# Shaping a two-helix binder against a CGNR zinc finger protein

An arginine on one of the target's helices stands at one end of this binding site, met by both acidic and nonpolar side chains of the binder. The target is a CGNR zinc finger domain-containing protein from Streptomyces, and the binder is a 63-residue minibinder.

Target sequence: MRHAFPGGTPALDFPGTLRFRHRTEPREDLDSPASLGAWFREAGITVDDVPAGPSDLREALTLREAVHQLVRAAMAGEGYDRDALALVNEYARKPTPVPQLTPAGRQVEATVQQGLAYVARDVVLTLSGPDVPLLKECGNPECSQIFVDRSRGARREWCAMDPCGNKIKAAAYRARKRANGLLAARGSDPRSA

Starting binder: MSSSSSSSSESKLDALFARIVKKFYARLPKKGNKSNKEDALKQLEYMIKLYSKILKKLEEEEQ

Modelled complex:
Amino acid sequence: MRHAFPGGTPALDFPGTLRFRHRTEPREDLDSPASLGAWFREAGITVDDVPAGPSDLREALTLREAVHQLVRAAMAGEGYDRDALALVNEYARKPTPVPQLTPAGRQVEATVQQGLAYVARDVVLTLSGPDVPLLKECGNPECSQIFVDRSRGARREWCAMDPCGNKIKAAAYRARKRANGLLAARGSDPRSA
Amino acid sequence: MSSSSSSSSESKLDALFARIVKKFYARLPKKGNKSNKEDALKQLEYMIKLYSKILKKLEEEEQ
């Protein structure tokens, strides 16, 4: 699997394809039409990779930045940028992928425009729905991923992606071991991996 | 002049991308210090260059 899906819904996972947005040089994971086509399959929106060309990638990158801006505005309780809102609504009006049930299982064929429409509709539903107060940014300062925190008491601190959750847990564990070692007798290093 | 579904649609998308990204990065974080403004401008420049480089490379390979 090449892409990560820590947000819990396409509206949050799609803008997460630009990784580490707080850095001066974020990492672009949608760097080819093939990568875009694979994203729809890996997201579970389609069964197979979606054929994509340079024009499709141009559309996807533009919509992605519009989606990110709307998500950040909703989290901040701010008004939506007019251009970003218009673009998302434009794609939300388009046909989405249409799943079919076959004897071999689920089949979903789609164009990139249909996949983007699916994402845009998810943006509309997410940002107009009850999950907005649950939107959180990952607690790892190197990560910019936004996720829906459905935990009791809003206690989820990170996107639960393996690197981010493990890095934060590992750092907290080592800090706790150092503090306990300082307060108690000096002991063996508890490094576990 | 009234046909909007031609190759000019790609130019409009490129302009829209640039406009959305510039608006977003021009709005600096509220808790930022002076280095945050400089980092945001460097990030904006990086985003524009990255977008252009990706698309130019793909157009050249398609030829």
């Amino acid at each position: 699997m090449r892409h990560a899906f820590p947000g819990g819904t396409p509206a949050l996972d799609f803008p997460g394809t630009l990784r580490f947005r707080h850095r001066t040089e974020p990492r672009e994971d949608l760097d080819s039409p093939a990568s875009l086509g694979a994203w729809f399959r890996e997201a579970g929106i389609t069964v197979d990779d979606v054929p994509a060309g340079p024009s499709d990638l141009r559309e996807a990158l533009t919509l992605r930045e519009a989606v990110h801006q709307l998500v950040r505005a909703a989290m901040a309780g701010e008004g939506y940028d007019r251009d970003a809102l218009a673009l998302v609504n434009e794609y939300a009006r388009k046909p989405t992928p249409v799943p079919q049930l076959t004897p071999a299982g689920r089949q979903v064929e789609a164009t990139v425009q249909q996949g983007l429409a699916y994402v845009a509709r998810d943006v509309v539903l997410t940002l107009s729905g009850p999950d907005v107060p649950l939107l959180k940014e990952c607690g790892n300062p190197e990560c910019s991923q936004i996720f829906v925190d459905r935990s009791r008491g809003a206690r989820r601190e990170w996107c639960a992606m393996d690197p981010c959750g493990n890095k934060i847990k590992a750092a907290a564990y080592r800090a706790r071991k150092r503090a306990n070692g300082l307060l108690a007798a000096r002991g063996s290093d508890p490094r576990s991996a | 002049m009234s046909s909007s579904s031609s190759s000019s649609s790609e130019s409009k998308l490129d302009a829209l991308f640039a406009r959305i990204v510039k608006k977003f990065y021009a709005r600096l974080p509220k808790k930022g210090n002076k280095s945050n403004k400089e980092d945001a401008l460097k990030q904006l420049e990086y985003m524009i260059k990255l977008y252009s480089k990706i698309l130019k490379k793909l157009e050249e390979e398609e030829q």

All structures and outcomes here come from computation, with no experiment behind them.

The arginine is the target's Arg58. Binder helix 1 runs from it along the target helix toward Arg72, while helix 2 reaches the target loop spanning Leu18 to Asp31. Each candidate is built from, and compared with, the best design so far, called the reference. Mutations are always in the binder.

## The middle and ends of the helices

The first candidate carries p.Ile20Tyr. Ile20, in helix 1, lies against the target's Glu65 and Ala66 and has a backbone hydrogen bond with Gln69. The model finds this candidate less likely to bind. The tyrosine adds a contact with target Thr62, but the hydrogen bond disappears, as does the salt bridge from binder Glu10 to Arg58. The ring may be too bulky to let the helices sit as before.

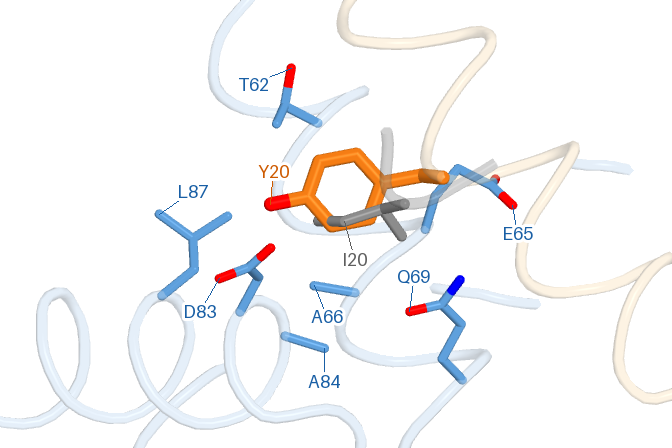
The p.Ile20Tyr site near target Thr62, Glu65, Ala66 and Gln69, with the old side chain gray, the new one orange and target residues blue. Dashes in these pictures mark polar contacts in a single prediction; the text goes by what most predictions agree on, which may be fewer bonds.

Next, p.Arg27Pro, p.Leu50Met and p.Glu62Gly come together. Arg27 pairs with the target's Glu78, Leu50 touches its Glu28, and Glu62 rests on its Pro54. Binding becomes less likely, by the model. Met50 keeps its contact, but Pro27 only grazes target His22, Gly62 has no lasting partner, and binder Phe24 leaves His68 and Arg72. Proline and glycine both tend to destabilize helices, so either could contribute.

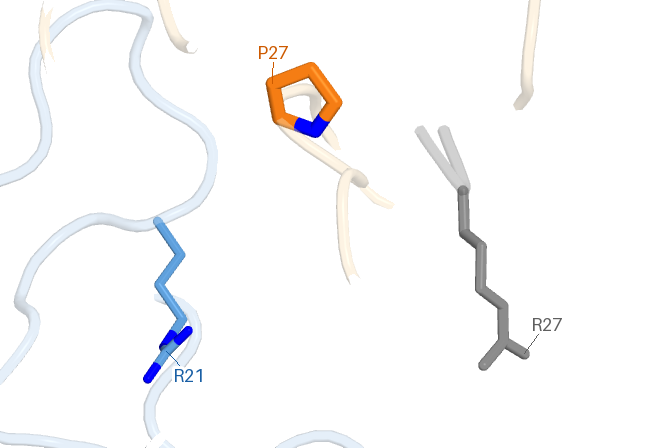
The p.Arg27Pro site with target Arg21, the old binder overlaid on the new pose.

The mutation p.Glu62Ala changes only that glutamate beside target Pro54. This candidate is more likely to bind, by the model, and becomes the reference. Ala62 makes no persistent target contact, so the contacts do not explain the gain. Alanine may help by favoring the helix, as glycine does not, while removing a charge near an acid-rich target.

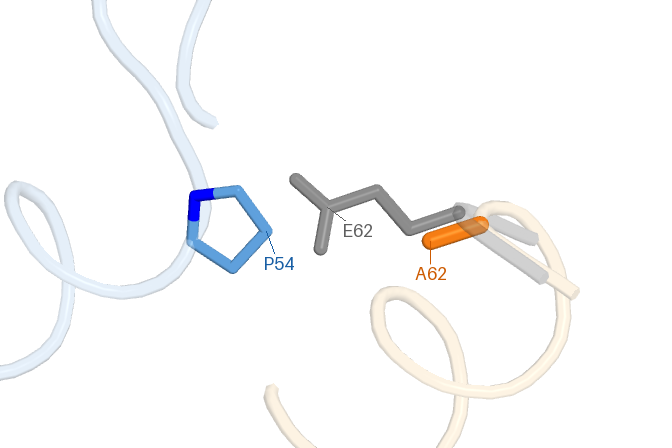
The p.Glu62Ala site beside target Pro54.

## The inner face of helix 1

With p.Leu13Glu, an acid replaces a leucine lying against the target's Glu59 and Thr62. The predicted likelihood of binding drops sharply. The binder shifts, Glu13 merely brushes Arg58, and binder Glu10 and Asp14 lose their salt bridges to that arginine. A carboxylate is probably costly to bury here, especially beside a target glutamate.

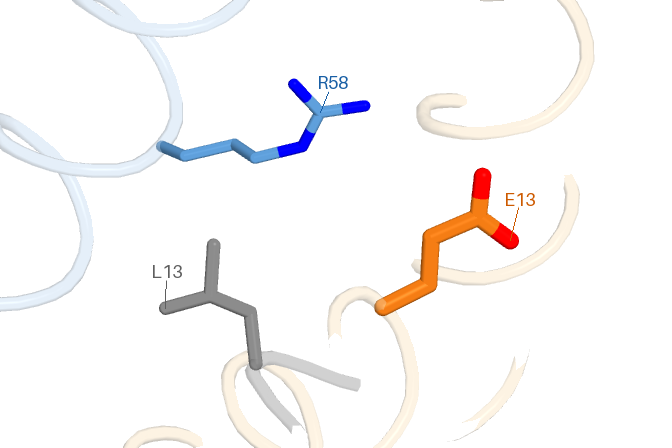
The p.Leu13Glu site with target Arg58, the old binder overlaid on the new pose.

One turn along, p.Phe17Asp replaces a ring that covers the target's Leu61, Thr62 and Glu65. By the model, the candidate is far less likely to bind. Asp17 finds no stable partner, and the binder moves, breaking the link between its Glu10 and Arg58. A short acid presumably cannot fill this space and may be repelled by Glu65.

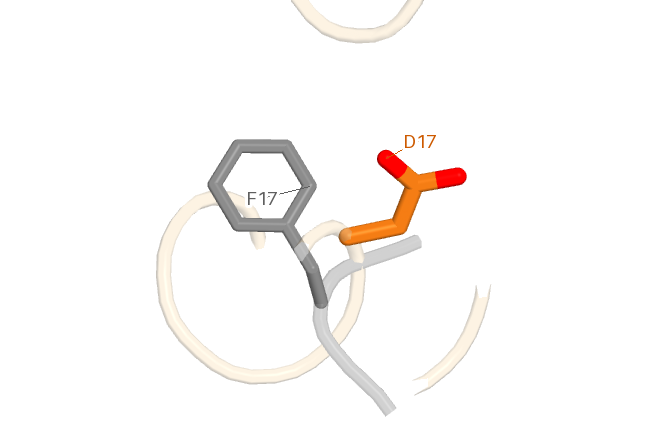
The p.Phe17Asp site, the old binder overlaid on the new pose, with no target residue near enough to draw.

The mutation p.Leu16Tyr enlarges a side chain nestled among the target's Thr62, Asp83 and Leu87. The model rates binding much less likely. In a displaced pose, Tyr16 meets Arg58 instead of those residues. The niche between the target helices seems to suit a compact aliphatic group better than a long ring with a polar tip.

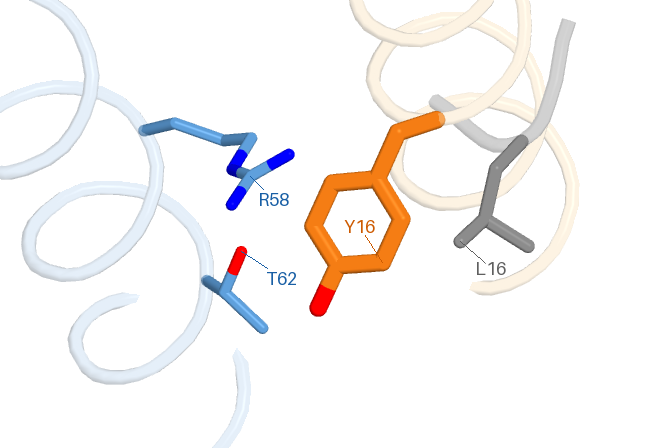
The p.Leu16Tyr site with target Arg58 and Thr62, the old binder overlaid on the new pose.

Another candidate combines p.Asp14Asn, p.Ile20Phe and p.Tyr51Val. Asp14 forms a salt bridge with the target's Arg58, Ile20 contacts Glu65, Ala66 and Gln69, and Tyr51 leans on target Leu61. It is far less likely to bind, by the model, which cannot place it reliably. A ring at position 20 echoes the earlier tyrosine, but the lost charge and smaller residue 51 are also plausible causes.

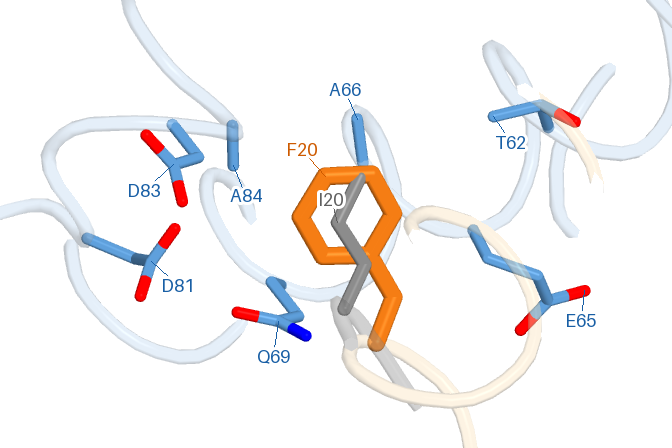
The p.Ile20Phe site near target Thr62, Glu65, Ala66 and Gln69.

## Helix 2 and the target loop

In p.Met47Asn, the residue changed is a methionine reaching between the target's loop residue Leu18 and helix residue Glu65. Binding is predicted to be much less likely. Asn47 hardly reaches either, suggesting that the gap needs a longer, less polar side chain.

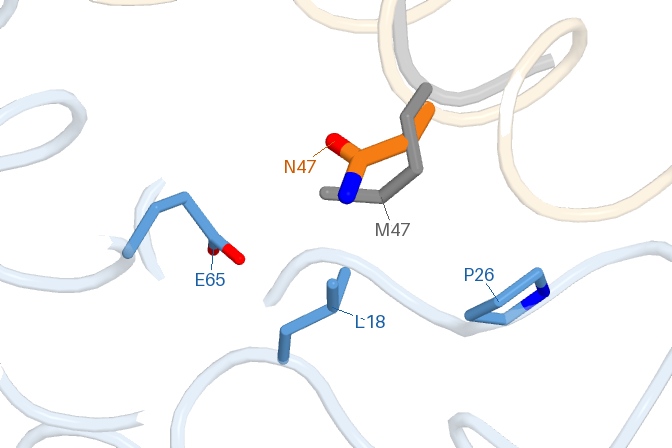
The p.Met47Asn site with target Leu18, Pro26 and Glu65.

The mutation p.Gln43Tyr replaces a glutamine that hydrogen-bonds to the target backbone at Arg21, His22 and Arg23. The modelled chance of binding falls steeply, and no dependable pose emerges. A slim amide can both donate and accept hydrogen bonds along a loop, which a rigid ring probably cannot reproduce in the same space.

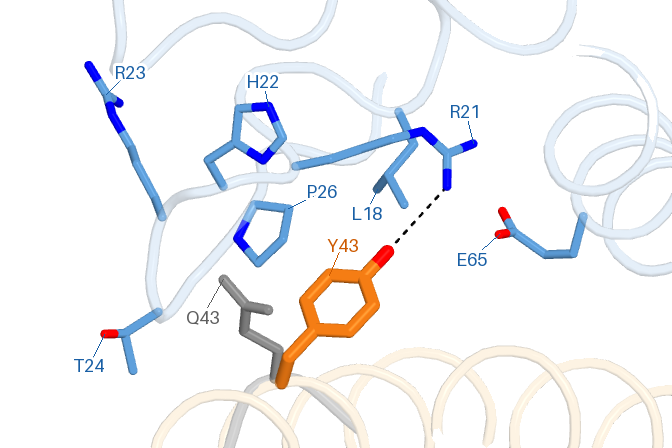
The p.Gln43Tyr site beside target Arg21, His22, Arg23 and Thr24.

Now p.Leu16Lys, p.Phe24Tyr and p.Gln43Arg are tried together. Leu16 fills its niche by target Thr62 and Leu87, Phe24 lies across His68, Gln69 and Arg72, and Gln43 holds the loop backbone. The model judges the combination far less likely to bind. Lys16 makes only glancing contact, and Tyr24 retains just Gln69. Arg43 still bonds to the backbone of His22 and Arg23, but not Arg21. Charge in the leucine's niche is one possible cause, though no mutation is isolated.

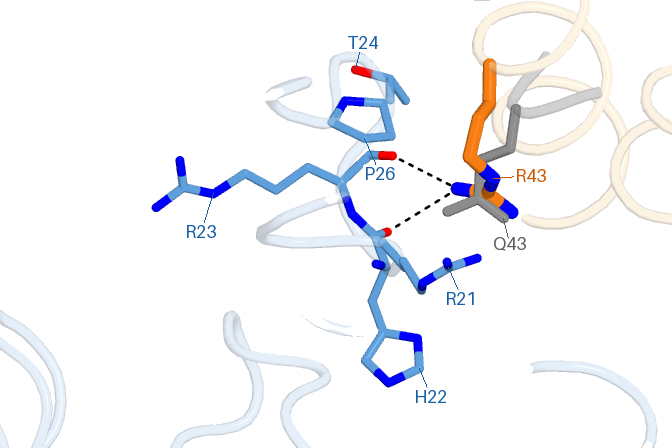
The p.Gln43Arg site with target Arg21, His22, Arg23, Thr24 and Pro26.

Farther along helix 2, p.Leu55Tyr alters a leucine resting against the target's Arg58. This candidate is much less likely to bind, by the model. Tyr55 keeps that contact and adds target Leu61, yet binder Gln43 loses its bond to His22, Met47 leaves Glu65, and Leu50 leaves Glu28. The added bulk may lever helix 2 away from its other partners.

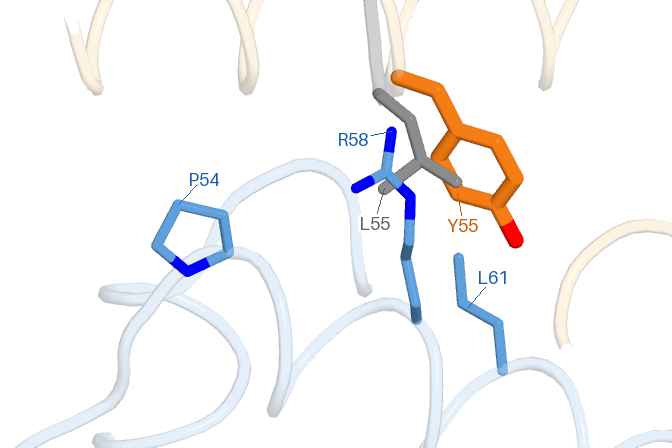
The p.Leu55Tyr site with target Pro54, Arg58 and Leu61.

The next set is p.Glu10Ser, p.Lys42Trp and p.Gln43Ile. Glu10 pairs with the target's Arg58, Lys42 skims Thr24, and Gln43 bonds to the loop. Predicted binding becomes far less likely, and the binder's placement is uncertain. Isoleucine has no side-chain hydrogen bonds to offer the loop, a plausible explanation, although the other mutations may contribute.

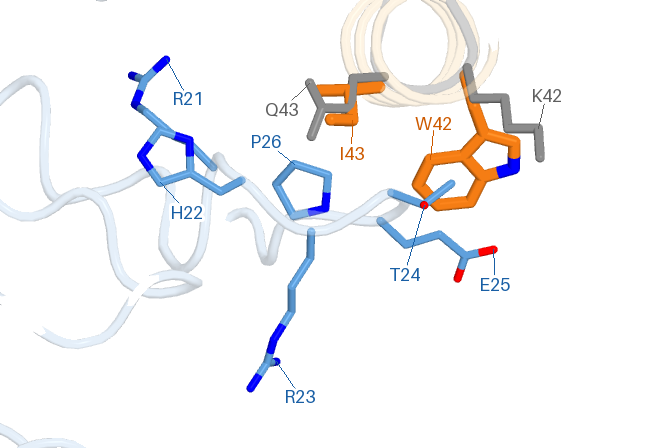
The p.Gln43Ile and p.Lys42Trp sites near target Arg21 through Pro26, the candidate overlaid on the reference pose.

## The rim of the interface

The mutation p.Arg27Lys keeps the charge at the end of helix 1, where the reference's arginine only grazes the target's Gln69, Gly79 and Asp81. The model finds binding about as likely as before, and the reference stays. Lys27 has no consistent target contact, so the arginine's loose contacts appear to add little.

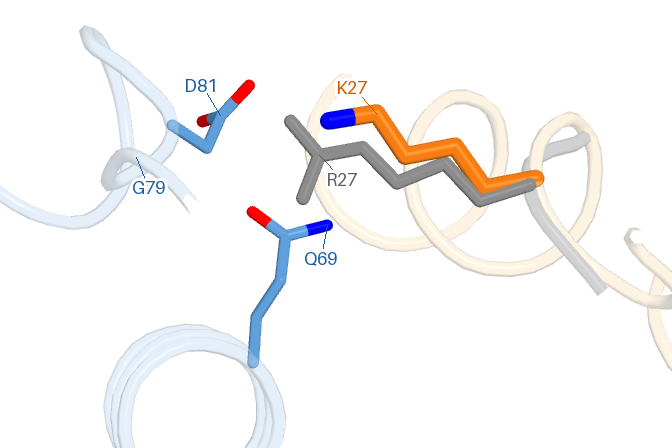
The p.Arg27Lys site with target Gln69, Gly79 and Asp81.

A further candidate joins p.Arg27Tyr, p.Gln43Trp and p.Tyr46Lys. Arg27 sits loosely at the rim, Gln43 grips the target loop, and Tyr46 covers that loop's Glu25 and Pro26. By the model, it is far less likely to bind, with no trustworthy pose. Tryptophan may crowd the loop as tyrosine seemed to at position 43, but losing the Tyr46 ring could also matter.

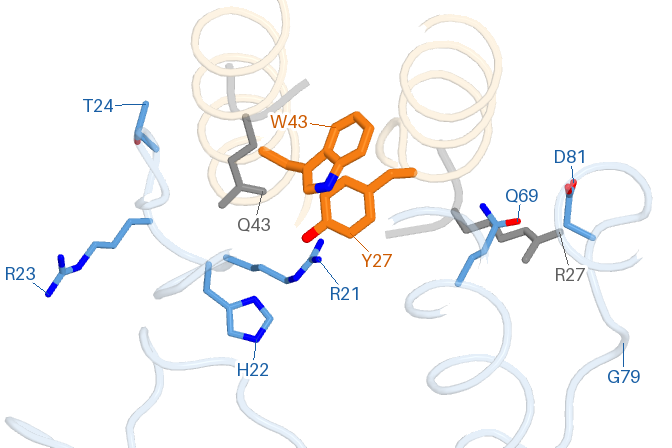
The p.Gln43Trp and p.Arg27Tyr sites near target Arg21 through Thr24, Gln69, Gly79 and Asp81, the candidate overlaid on the reference pose.

Side chains shrink in p.Glu10Ala, p.Leu50Ser and p.Leu58Ala. Glu10 forms a salt bridge with the target's Arg58, Leu50 touches Glu28, and the binder's Leu58 contacts Pro33 and Pro54. The model rates this candidate more likely to bind, and it becomes the reference. Ala10 still touches the arginine and Ala58 both prolines, while Ser50 has no regular partner. Binder Lys23, Leu55 and Glu59 gain contacts with target Asp81, Leu57 and Pro54, respectively. Less bulk may let the helices settle closer, though the credit belongs to the set.

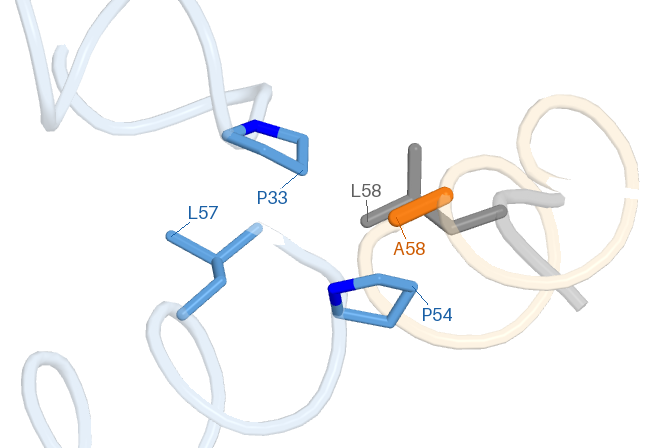
The p.Leu58Ala site with target Pro33, Pro54 and Leu57.

On this background come p.Lys23Glu, p.Arg27Leu and p.Ile54Thr. Lys23 forms salt bridges with the target's Asp81 and Asp83, Arg27 here pairs with Glu78, and Ile54 lies against Glu28 and Asp31. Binding is far less likely, by the model, which settles on no reliable arrangement. Reversing a charge beside the aspartates probably causes repulsion, but its effect cannot be separated from the other changes.

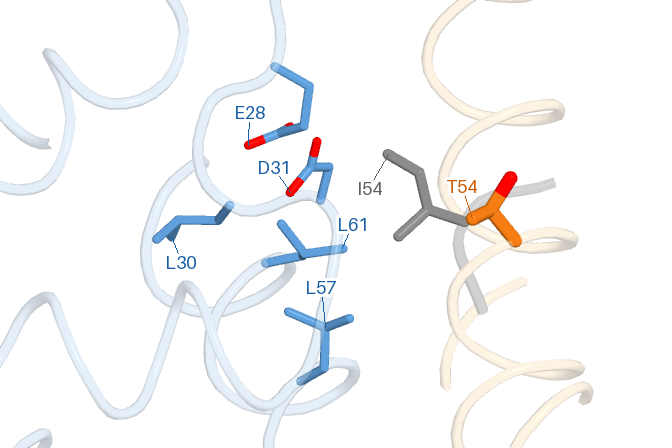
The p.Ile54Thr site near target Glu28, Leu30, Asp31, Leu57 and Leu61, the candidate overlaid on the reference pose.

Another candidate carries p.Arg19Lys, p.Phe24Tyr and p.Glu59Asp. Arg19 pairs with the target's Asp83, Phe24 spans His68, Gln69 and Arg72, and the binder's Glu59 touches Pro54 and pairs with Arg58. The predicted likelihood of binding is essentially unchanged, so the reference stands. Both salt bridges survive and Tyr24 adds a hydrogen bond to His68, while Asp59 leaves Pro54 and binder Lys42 leaves Thr24. Preserving charge and shape seems sufficient here, which hints that Tyr24 was not the main problem in its earlier combination.

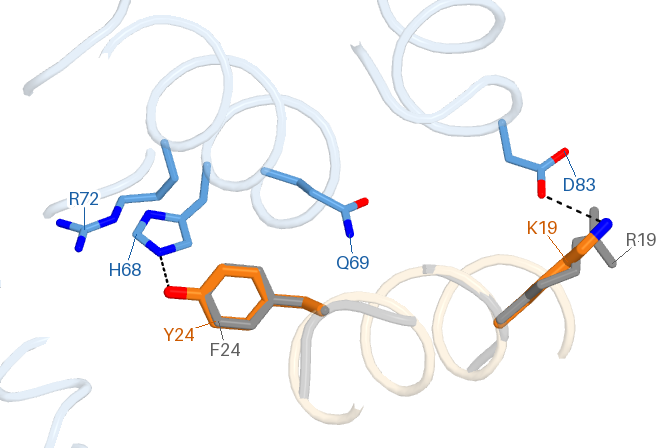
The p.Phe24Tyr and p.Arg19Lys sites with target His68, Gln69, Arg72 and Asp83.

## The whole interface

The best design carries p.Glu10Ala, p.Leu50Ser, p.Leu58Ala and p.Glu62Ala. By the model, it is far more likely to bind than the starting design, and its interface is predicted with confidence.

Final binder: MSSSSSSSSASKLDALFARIVKKFYARLPKKGNKSNKEDALKQLEYMIKSYSKILKKAEEEAQ

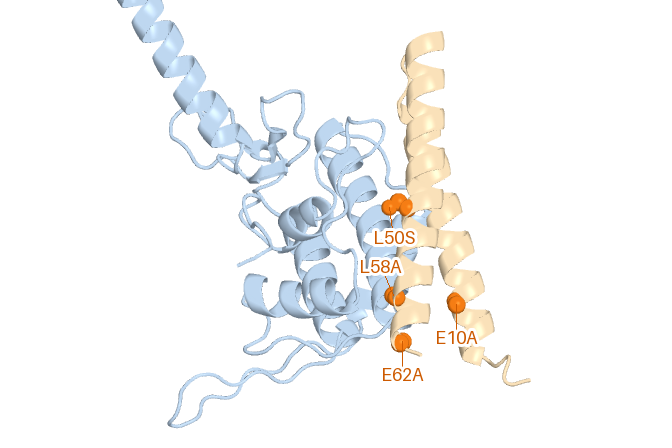
The final complex, with the target pale blue, the binder pale orange and side chains that differ from the start as orange spheres.

The predictions favor a closely fitted nonpolar core on the binder: Leu13, Leu16, Phe17 and Ile20 along the target helix around Thr62 and Glu65, Met47 reaching Leu18, and Leu55 against Arg58. They also favor glutamine at position 43, bonded to the target's loop backbone, since every candidate replacing it is predicted to be much less likely to bind.

Around that core, the favored designs keep acids at binder positions 14 and 59 for Arg58, bases at 19 and 23 for Asp81 and Asp83, and an aromatic ring at 24, though none of these is tested alone. Alanine suits position 62, and small residues at 10, 50 and 58 do well as a group. The predictions argue against acids at 13 or 17, a short polar residue at 47, and bulky rings at 16, 20, 43 or 55, even where a ring adds a contact of its own.